# A nanobody against an Actinomycetospora STAS domain protein

The starting design is a nanobody (VHH) that sits across a helix and neighboring strands of its target, a STAS domain-containing protein from Actinomycetospora. All structures and effects described here come from a structural model: they are plausible predictions that no experiment has checked.

Target sequence: MTATFETRALYGPPRPVLVISVIGEIDRTNDDELRRHLHRTAAQRGSESFREQYGCSEPATAVVVDLRGATFVAGNALAFLARERDGTGRPLRLVLGPRGVVRRALAAAGLESDVELYDDVADAVLAEVTPET

Starting design: QVQLQESGGGLVQAGGSLRLSCAASGRTSILNSTGWYRQAPGKERELVATILKSGKIYYADSVRGRFTIARDNAKNTVYLQMNSLNPEDTAVYYCNAISVFTGPMRLVQYWGQGTQVTVSS

Backbone model:
Amino acid sequence: MTATFETRALYGPPRPVLVISVIGEIDRTNDDELRRHLHRTAAQRGSESFREQYGCSEPATAVVVDLRGATFVAGNALAFLARERDGTGRPLRLVLGPRGVVRRALAAAGLESDVELYDDVADAVLAEVTPET
Amino acid sequence: QVQLQESGGGLVQAGGSLRLSCAASGRTSILNSTGWYRQAPGKERELVATILKSGKIYYADSVRGRFTIARDNAKNTVYLQMNSLNPEDTAVYYCNAISVFTGPMRLVQYWGQGTQVTVSS
């Protein structure tokens, strides 16, 4: 009934990317914690020393949410994720397994077009340097 | 860890073609993308084309339809075929590769030394 949230910072051009990994279930008992975690993370800027060390010229921080470890995400949490924006103003980049229950729940809720979906974290991070075609 | 070596640059007439090569050596299995950037005098470096490990390809709008990126995994080499060149394509072309590490999380870029492409009218 509990979820674990783990945040890891990735520093490199053009901007920092924060990856939030969710393991377990997201429901009404913990979705406020997810909201607070995302808002704190989305507002975060990398320290000047880390930005310089890794060549991050842009101050805004991108956010990736890795949901491959999530076994359940309640509908209100899915709707929240679909509305959220990262520090760049871009929709959250969600990493889902290709046949996972969360991906099916997004499709059933009609929310797939409101988010950016990726199969792995590397592709979600590389969206920083590979604009839409 | 990874070294990139460009070749194939030079002088070409407008309307001509040129093929750039980027040979990667070292731990090339860690590369998540390889591609090309260019920088003309007085301008910022800009993405030209990139190919991801997954095979996804992206092009800058200014080169779409004229340039083609391709990868030969057996040779660890990425090619940029440049057709219908015009003087605005004149720049130093840099090979770029990116690794995304997940423990600890970091993005690392690798750059070649650059190769000059000059398109005369």

Numbering runs sequentially along each chain, without an antibody numbering scheme. The target's C-terminal helix meets all three CDRs, with binder Asn32 against Ala122, Leu52 against Leu126, Ile98 against Leu126 and Val129, and Val100 against Ala122 and Leu126. Just past the helix, binder Thr50 and Tyr58 rest on target Thr130, and framework Leu47 on Pro131. CDR3 also reaches the target's strands, where Met105 covers Arg8, Leu10 and Val19, and Leu107 touches Leu10.

Each round makes substitutions in the working design, the best so far, and is compared with it.

## The CDR loops and the target surface

Round 1 pairs N32D with R106L. Asn32 in CDR1 lies against target Ala122, while Arg106 in CDR3 only grazes target Leu10. The predicted effect is strongly positive, and the pair enters the working design. Asp32 stays on Ala122, and Leu106 settles against target Tyr54. Binder Leu107 leaves Leu10, but the Gly103 backbone now hydrogen-bonds to target Arg8, and Met105 adds contact with Ala9 and a main-chain hydrogen bond with Tyr11. Better seating of CDR3 along the strand probably explains the gain, though neither substitution can be credited alone.

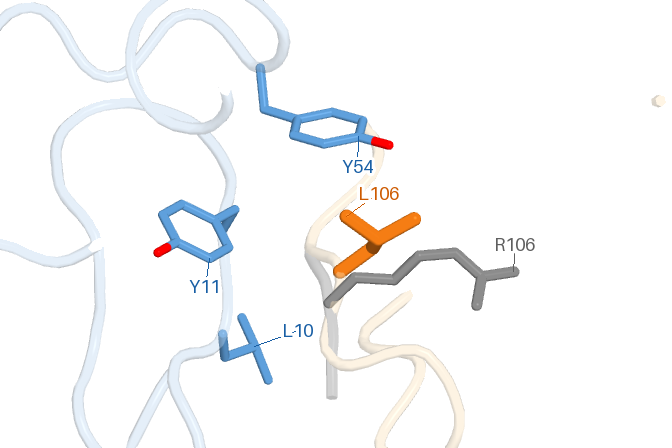
R106L near target Leu10, Tyr11 and Tyr54, with the old side chain in gray, the new one in orange and target residues in blue. Each close-up shows one of several predicted models, with close polar atoms joined by dashes; the text counts only contacts that most of the models share.

Round 2 tries T50I and G103D. Thr50 in CDR2 now only brushes target Thr130, and Gly103 makes the backbone bond to Arg8. Predicted affinity decreases. The nanobody takes a different pose, with Ile50 on target Leu126 and Asp103 faintly touching Ile23 in place of the Arg8 bond. Since the whole binder moves, the cost is hard to assign to either site.

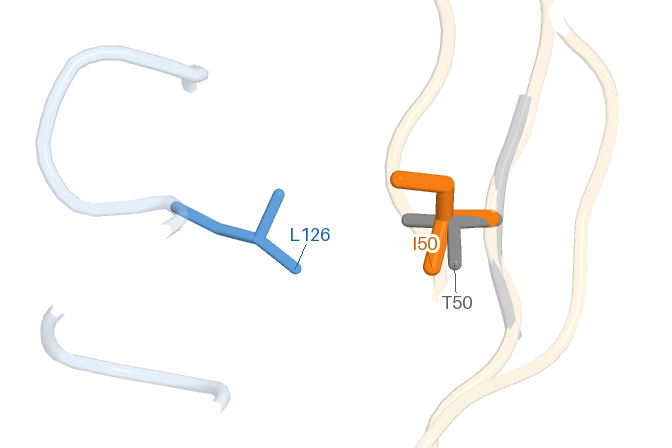
T50I beside target Leu126, with the old binder laid onto the new pose.

Round 3 makes L107Y, at a CDR3 residue whose main chain hydrogen-bonds with that of target Tyr11. The substitution is computed to be unfavorable. Tyr107 keeps that bond, packs against target Leu10, Tyr11, Gly12 and Val125, and hydrogen-bonds to the Pro13 backbone. However, binder Gly103 loses Arg8, and Met105 loses Leu10 and Val19. The ring seems to gain its contacts by displacing the rest of the loop.

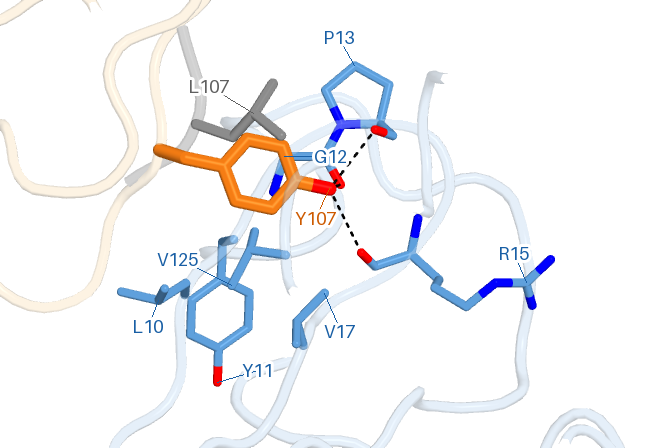
L107Y among target Leu10, Tyr11, Gly12, Pro13 and Val125.

## The face over the C-terminal helix

Round 4 combines S54L, V100L, L107V and Q109F. Binder Val100 sits against target Ala122, Val125 and Leu126, and Leu107 pairs with the Tyr11 backbone. Ser54 lightly touches target Asp123, as Gln109 does Pro13 and Val129. The predicted effect is strongly negative, and the model cannot place the binder reliably. Crowding at the well-packed position 100 is one possibility, but any of the four could be responsible.

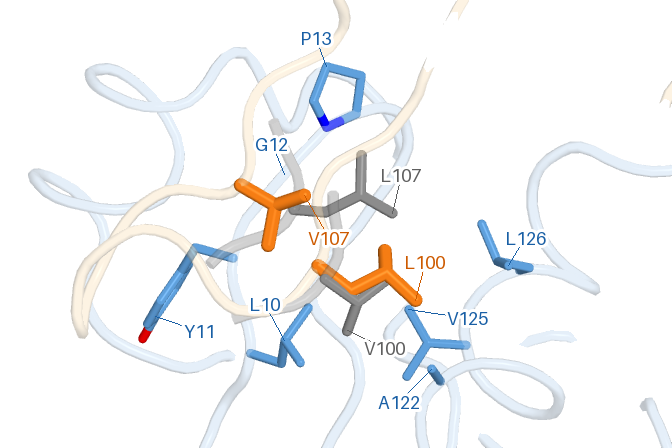
V100L and L107V near target Leu10, Tyr11, Ala122, Val125 and Leu126, with the variant laid onto the earlier pose.

Round 5 brings S33Y, L52M, F101L and L106V. Binder Leu52 rests on target Leu126 and Leu106 on Tyr54, while Ser33 just reaches Leu126 and Phe101 just reaches Leu10. Predicted affinity decreases sharply. No dependable binding mode emerges, so there are no new contacts to interpret, and the individual effects remain unknown.

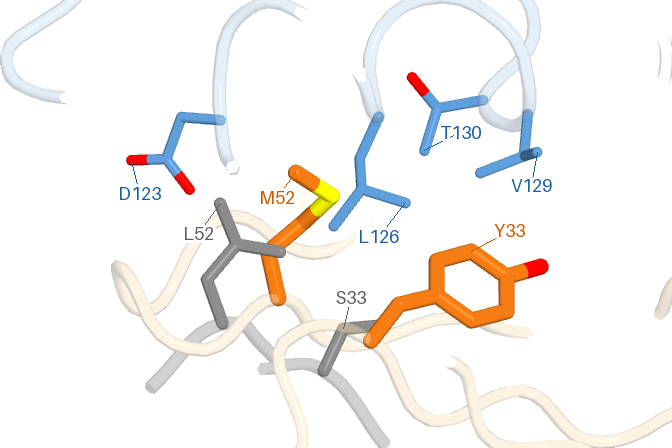
L52M and S33Y near target Asp123, Leu126, Val129 and Thr130.

Round 6 tests I98L alone, where Ile98 of CDR3 packs against target Leu126 and Val129. This is computed to be highly unfavorable, and the model no longer settles on a pose. Leucine matches isoleucine in size and hydrophobicity but branches one carbon farther out. The fit against the helix, or the support for the loop, therefore seems to depend on exact shape.

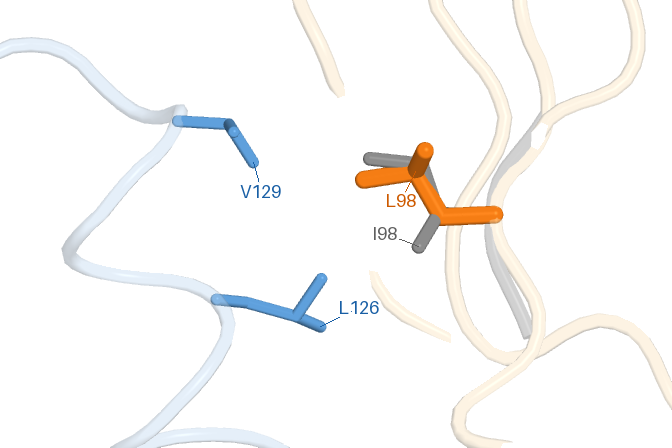
I98L beside target Leu126 and Val129, with the variant laid onto the earlier pose.

## CDR3 along the N-terminal strand

Round 7 introduces L107M at the leucine that pairs with the backbone of target Tyr11. Predicted affinity increases, and Met107 joins the working design. It preserves the main-chain bond and adds packing on target Gly12 and Pro13. A flexible, unbranched side chain can probably follow this surface without disturbing the loop as tyrosine does.

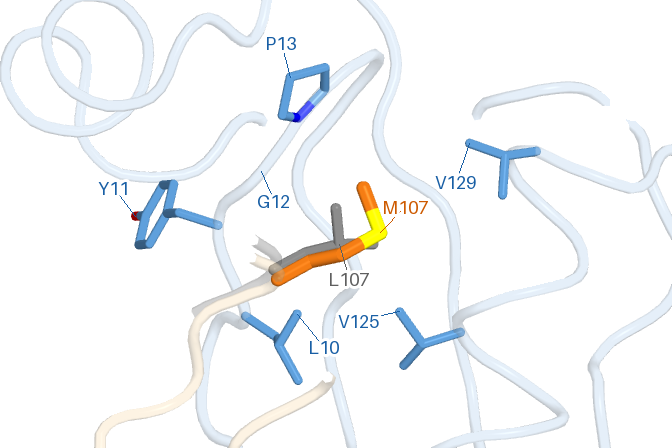
L107M near target Tyr11, Gly12, Pro13 and Val125.

Round 8 joins K56R to G103D. Lys56 in CDR2 has no lasting contact, and the Gly103 backbone bonds to target Arg8. The predicted effect is negative and large. Arg56 reaches target Tyr118, but Asp103 keeps only a faint touch on Arg8. Binder Thr102 also loses Val121, and Met105 loses Ala9. A loosened CDR3 tip likely outweighs the new contact.

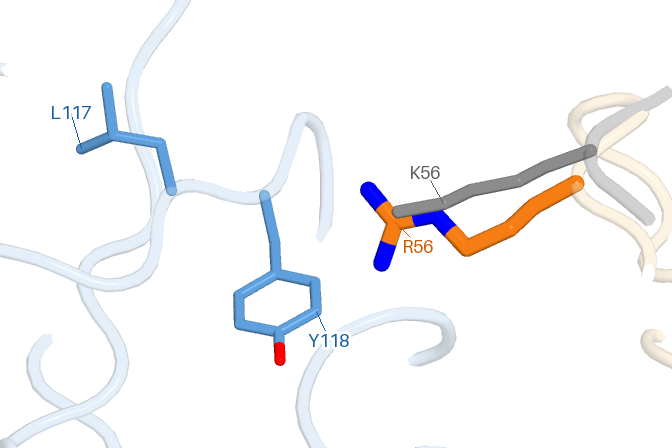
K56R near target Leu117 and Tyr118.

Round 9 isolates G103D, again replacing the glycine bonded to target Arg8. Predicted affinity falls steeply. Asp103 holds no stable contact, binder Thr102 leaves Val121, and both Met105 and Met107 lose their main-chain bonds with Tyr11. Aspartate might seem a natural partner for arginine, but no salt bridge forms. In this version of the loop, the turn may need glycine's backbone freedom.

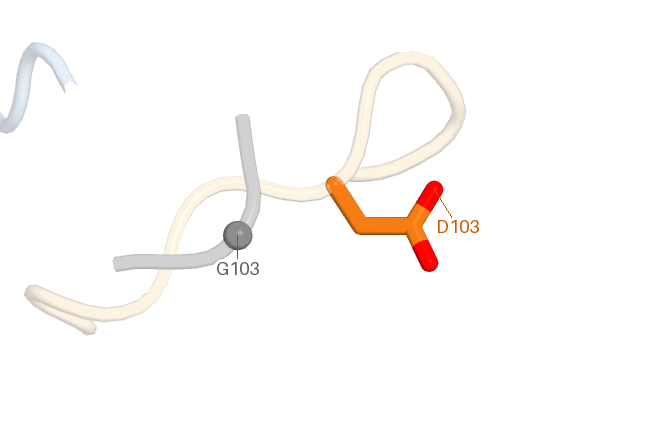
G103D with the old binder laid onto the new pose and no target residue near enough to draw.

Round 10 tries T102L with L106R. Binder Thr102 bonds through its backbone to target Arg8 and packs on Val121, while Leu106 lies on Tyr54. The pair is computed to be neutral and is not kept. Leu102 makes the same contacts as threonine, and Arg106 both packs against Tyr54 and hydrogen-bonds to it. Both sites appear to have some latitude, unless opposing effects cancel.

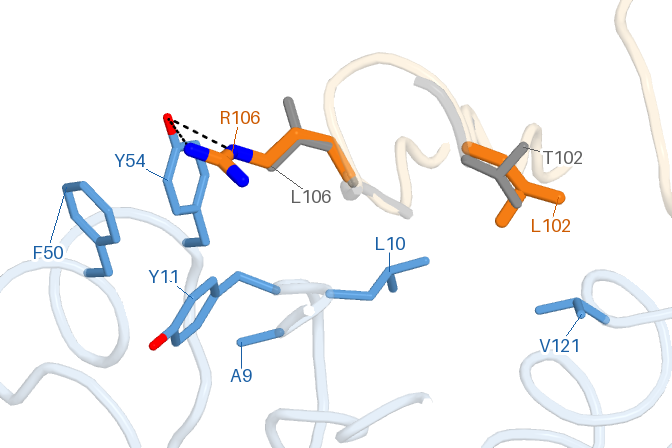
L106R and T102L near target Leu10, Tyr11, Tyr54 and Val121.

## CDR2 and the interface rim

Round 11 takes K56R by itself, replacing a lysine with no regular target partner. The predicted effect is negative. Arg56 packs on target Tyr118, while binder Leu47 gains contact with Thr130 and Leu52 with Asp123. These added contacts do not explain the decline.

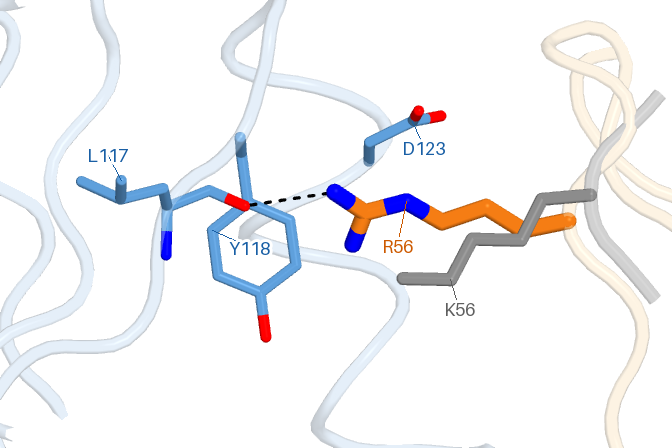
K56R near target Leu117, Tyr118 and Asp123.

Round 12 makes G55D at a CDR2 glycine that stays clear of the target. Predicted affinity is essentially unchanged, and the working design keeps glycine. Asp55 also finds no partner, so its charge probably remains in solvent.

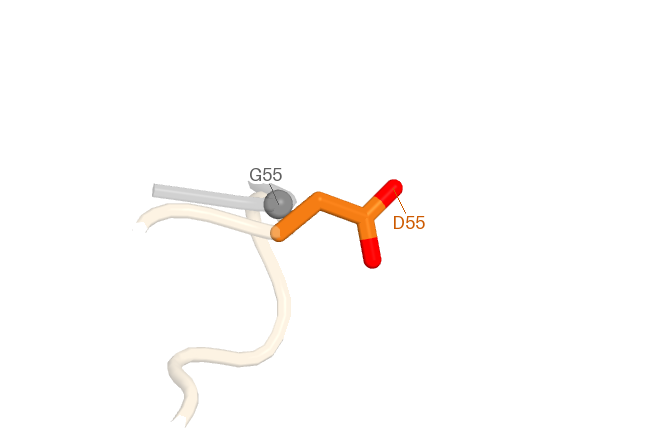
G55D, with no target residue close enough to show.

Round 13 combines L52A and P104L. Binder Leu52 packs on target Leu126, and Pro104 skims Arg8. The combination is computed to be unfavorable. Neither new residue holds a contact, and binder Thr102 and Gly103 both lose their backbone bonds to Arg8. Alanine is probably too short to cover Leu126, and leucine may alter the CDR3 turn, but the two effects cannot be separated.

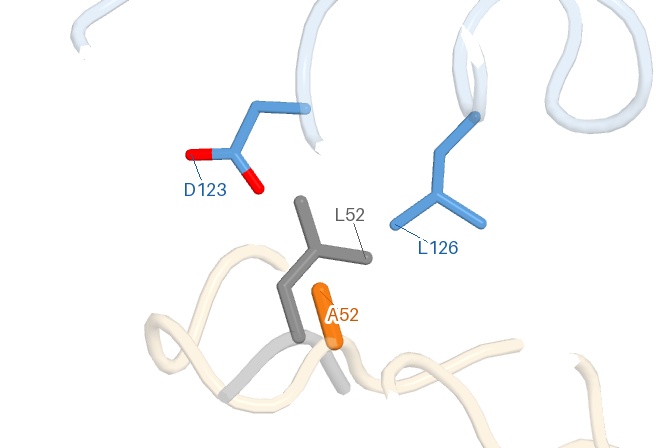
L52A near target Asp123 and Leu126.

Round 14 applies T50I, K56R, P104T and Q109L. Binder Lys56 has no steady partner, and the others make only glancing contacts: Thr50 with target Thr130, Pro104 with Arg8, and Gln109 with Pro13 and Val129. The predicted effect is positive, and all four are carried forward. Leu109 packs on target Pro13, Ile50 brushes Val129 and Thr130, Arg56 brushes Tyr118, and Thr104 stands clear. Leucine against the nonpolar proline ring is a plausible source of the gain, but it is not tested alone. K56R, unfavorable by itself, may simply be carried by its companions.

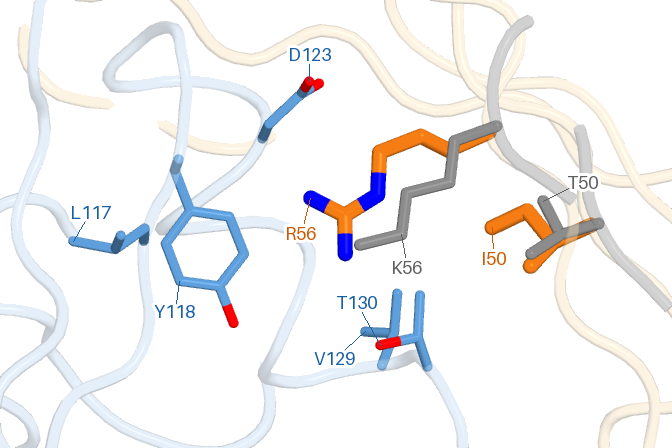
T50I and K56R near target Tyr118, Asp123, Val129 and Thr130.

## The CDR3 turn and its surroundings

Round 15 returns to G103D in the updated working design, where Gly103 still bonds to target Arg8. Predicted affinity holds about level, and glycine is retained. This time Asp103 preserves the backbone bond. The contrast with round 9 suggests that tolerance depends on context, perhaps because the neighboring residue is now threonine instead of the more restrictive proline.

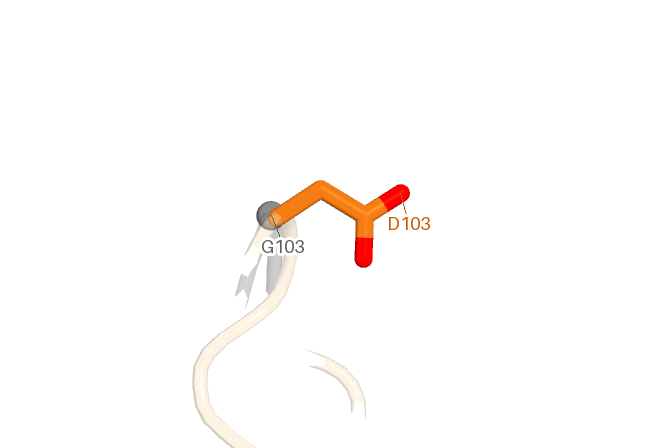
G103D, with no target residue within drawing range.

Round 16 repeats G55D, with Gly55 still away from the target. The predicted effect is again negligible, and the substitution is set aside. Asp55 makes no lasting contact, as expected for a position outside the interface.

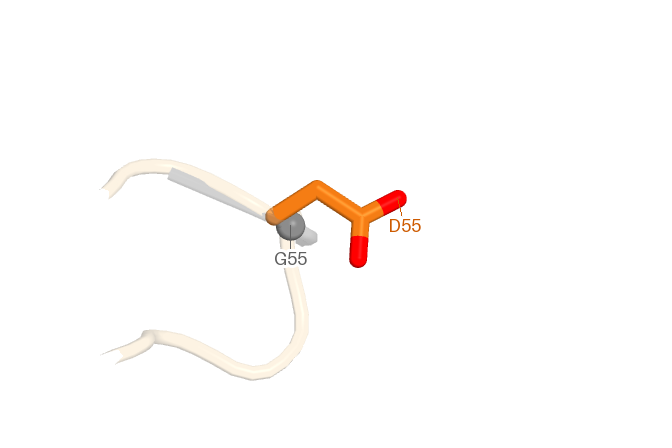
G55D, drawn without target residues because none lies close enough.

Round 17 tests L106F, replacing the leucine that rests on target Tyr54. The substitution is computed to be strongly unfavorable. Phe106 packs against target Tyr11, Phe50 and Tyr54, and binder Arg56 gains a hydrogen bond to the Leu117 backbone. The contacts offer no clear cause, although a rigid ring may fit among these aromatics less comfortably than leucine or flexible arginine.

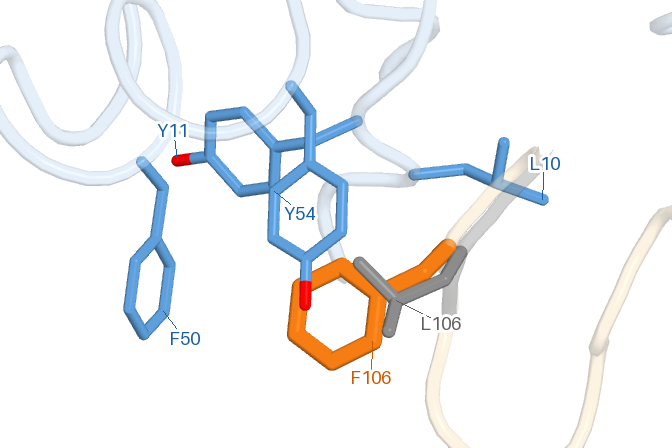
L106F among target Leu10, Tyr11, Phe50 and Tyr54.

Round 18 pairs L106W with L109I, where binder Leu106 packs on target Tyr54 and Leu109 on Pro13. Predicted affinity decreases greatly. Trp106 stays on Tyr54 and Ile50 gains packing on Thr130, but Ile109 hardly reaches Pro13. Binder Val100 loses target Leu10, Gly103 its bond to Arg8, and Met107 its bond with Tyr11. The bulky ring may pry CDR3 from the strand, though L109I could share the cost.

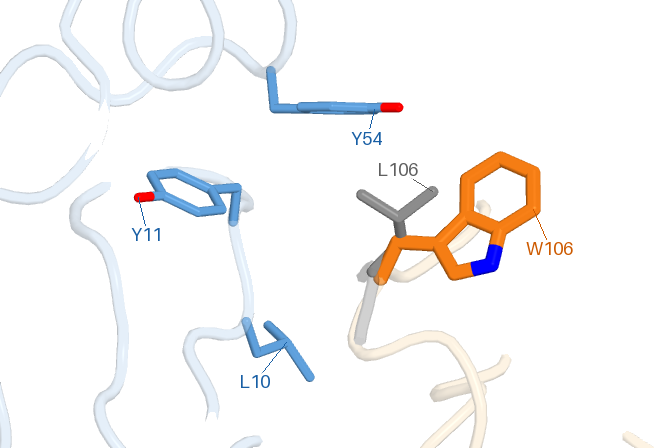
L106W near target Leu10, Tyr11 and Tyr54.

## The interface as a whole

The best design is the one from round 14, carrying N32D, T50I, K56R, P104T, R106L, L107M and Q109L. Its interface is modelled with confidence, and its predicted affinity is far higher than that of the start.

Final design: QVQLQESGGGLVQAGGSLRLSCAASGRTSILDSTGWYRQAPGKERELVAIILKSGRIYYADSVRGRFTIARDNAKNTVYLQMNSLNPEDTAVYYCNAISVFTGTMLMVLYWGQGTQVTVSS

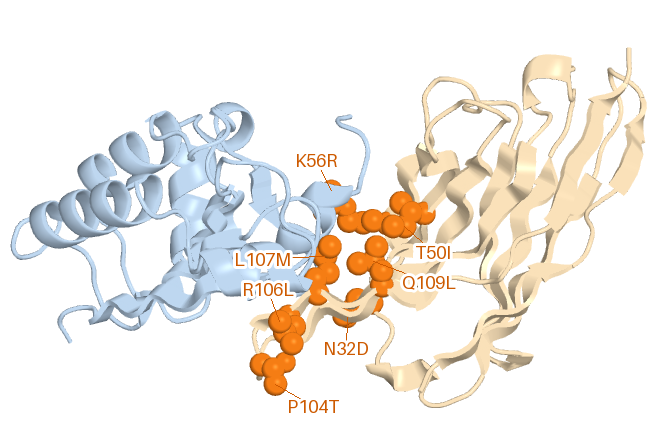
The final complex, with the target in pale blue, the binder in pale orange and side chains that differ from the start as orange spheres.

The predictions favor a binder that covers the C-terminal helix with closely fitted aliphatic side chains. Binder Ile98 meets target Leu126 and Val129, and Val100 bridges Leu10 to Ala122, Val125 and Leu126. Leu52 seems worth retaining too. Beyond the helix, binder Leu47 and Tyr58 provide nonpolar and aromatic cover for target Pro131, with Tyr58 also reaching Thr130 and Thr133.

Along the strand, the model favors an intact set of CDR3 backbone hydrogen bonds, from positions 102 and 103 to target Arg8 and from 105 and 107 to Tyr11. Met105 supplies a long hydrophobic side chain over Arg8, Ala9, Leu10 and Val19. Flexible methionine is preferred at 107, leucine suits 106 against Tyr54, and leucine at 109 covers Pro13. Glycine is the safest choice at 103, while position 55 accepts aspartate without benefit.

The predictions argue against aromatic rings at 106 or 107, against even the conservative swap to leucine at 98, and against added contacts that come at the expense of CDR3's backbone bonds to the strand.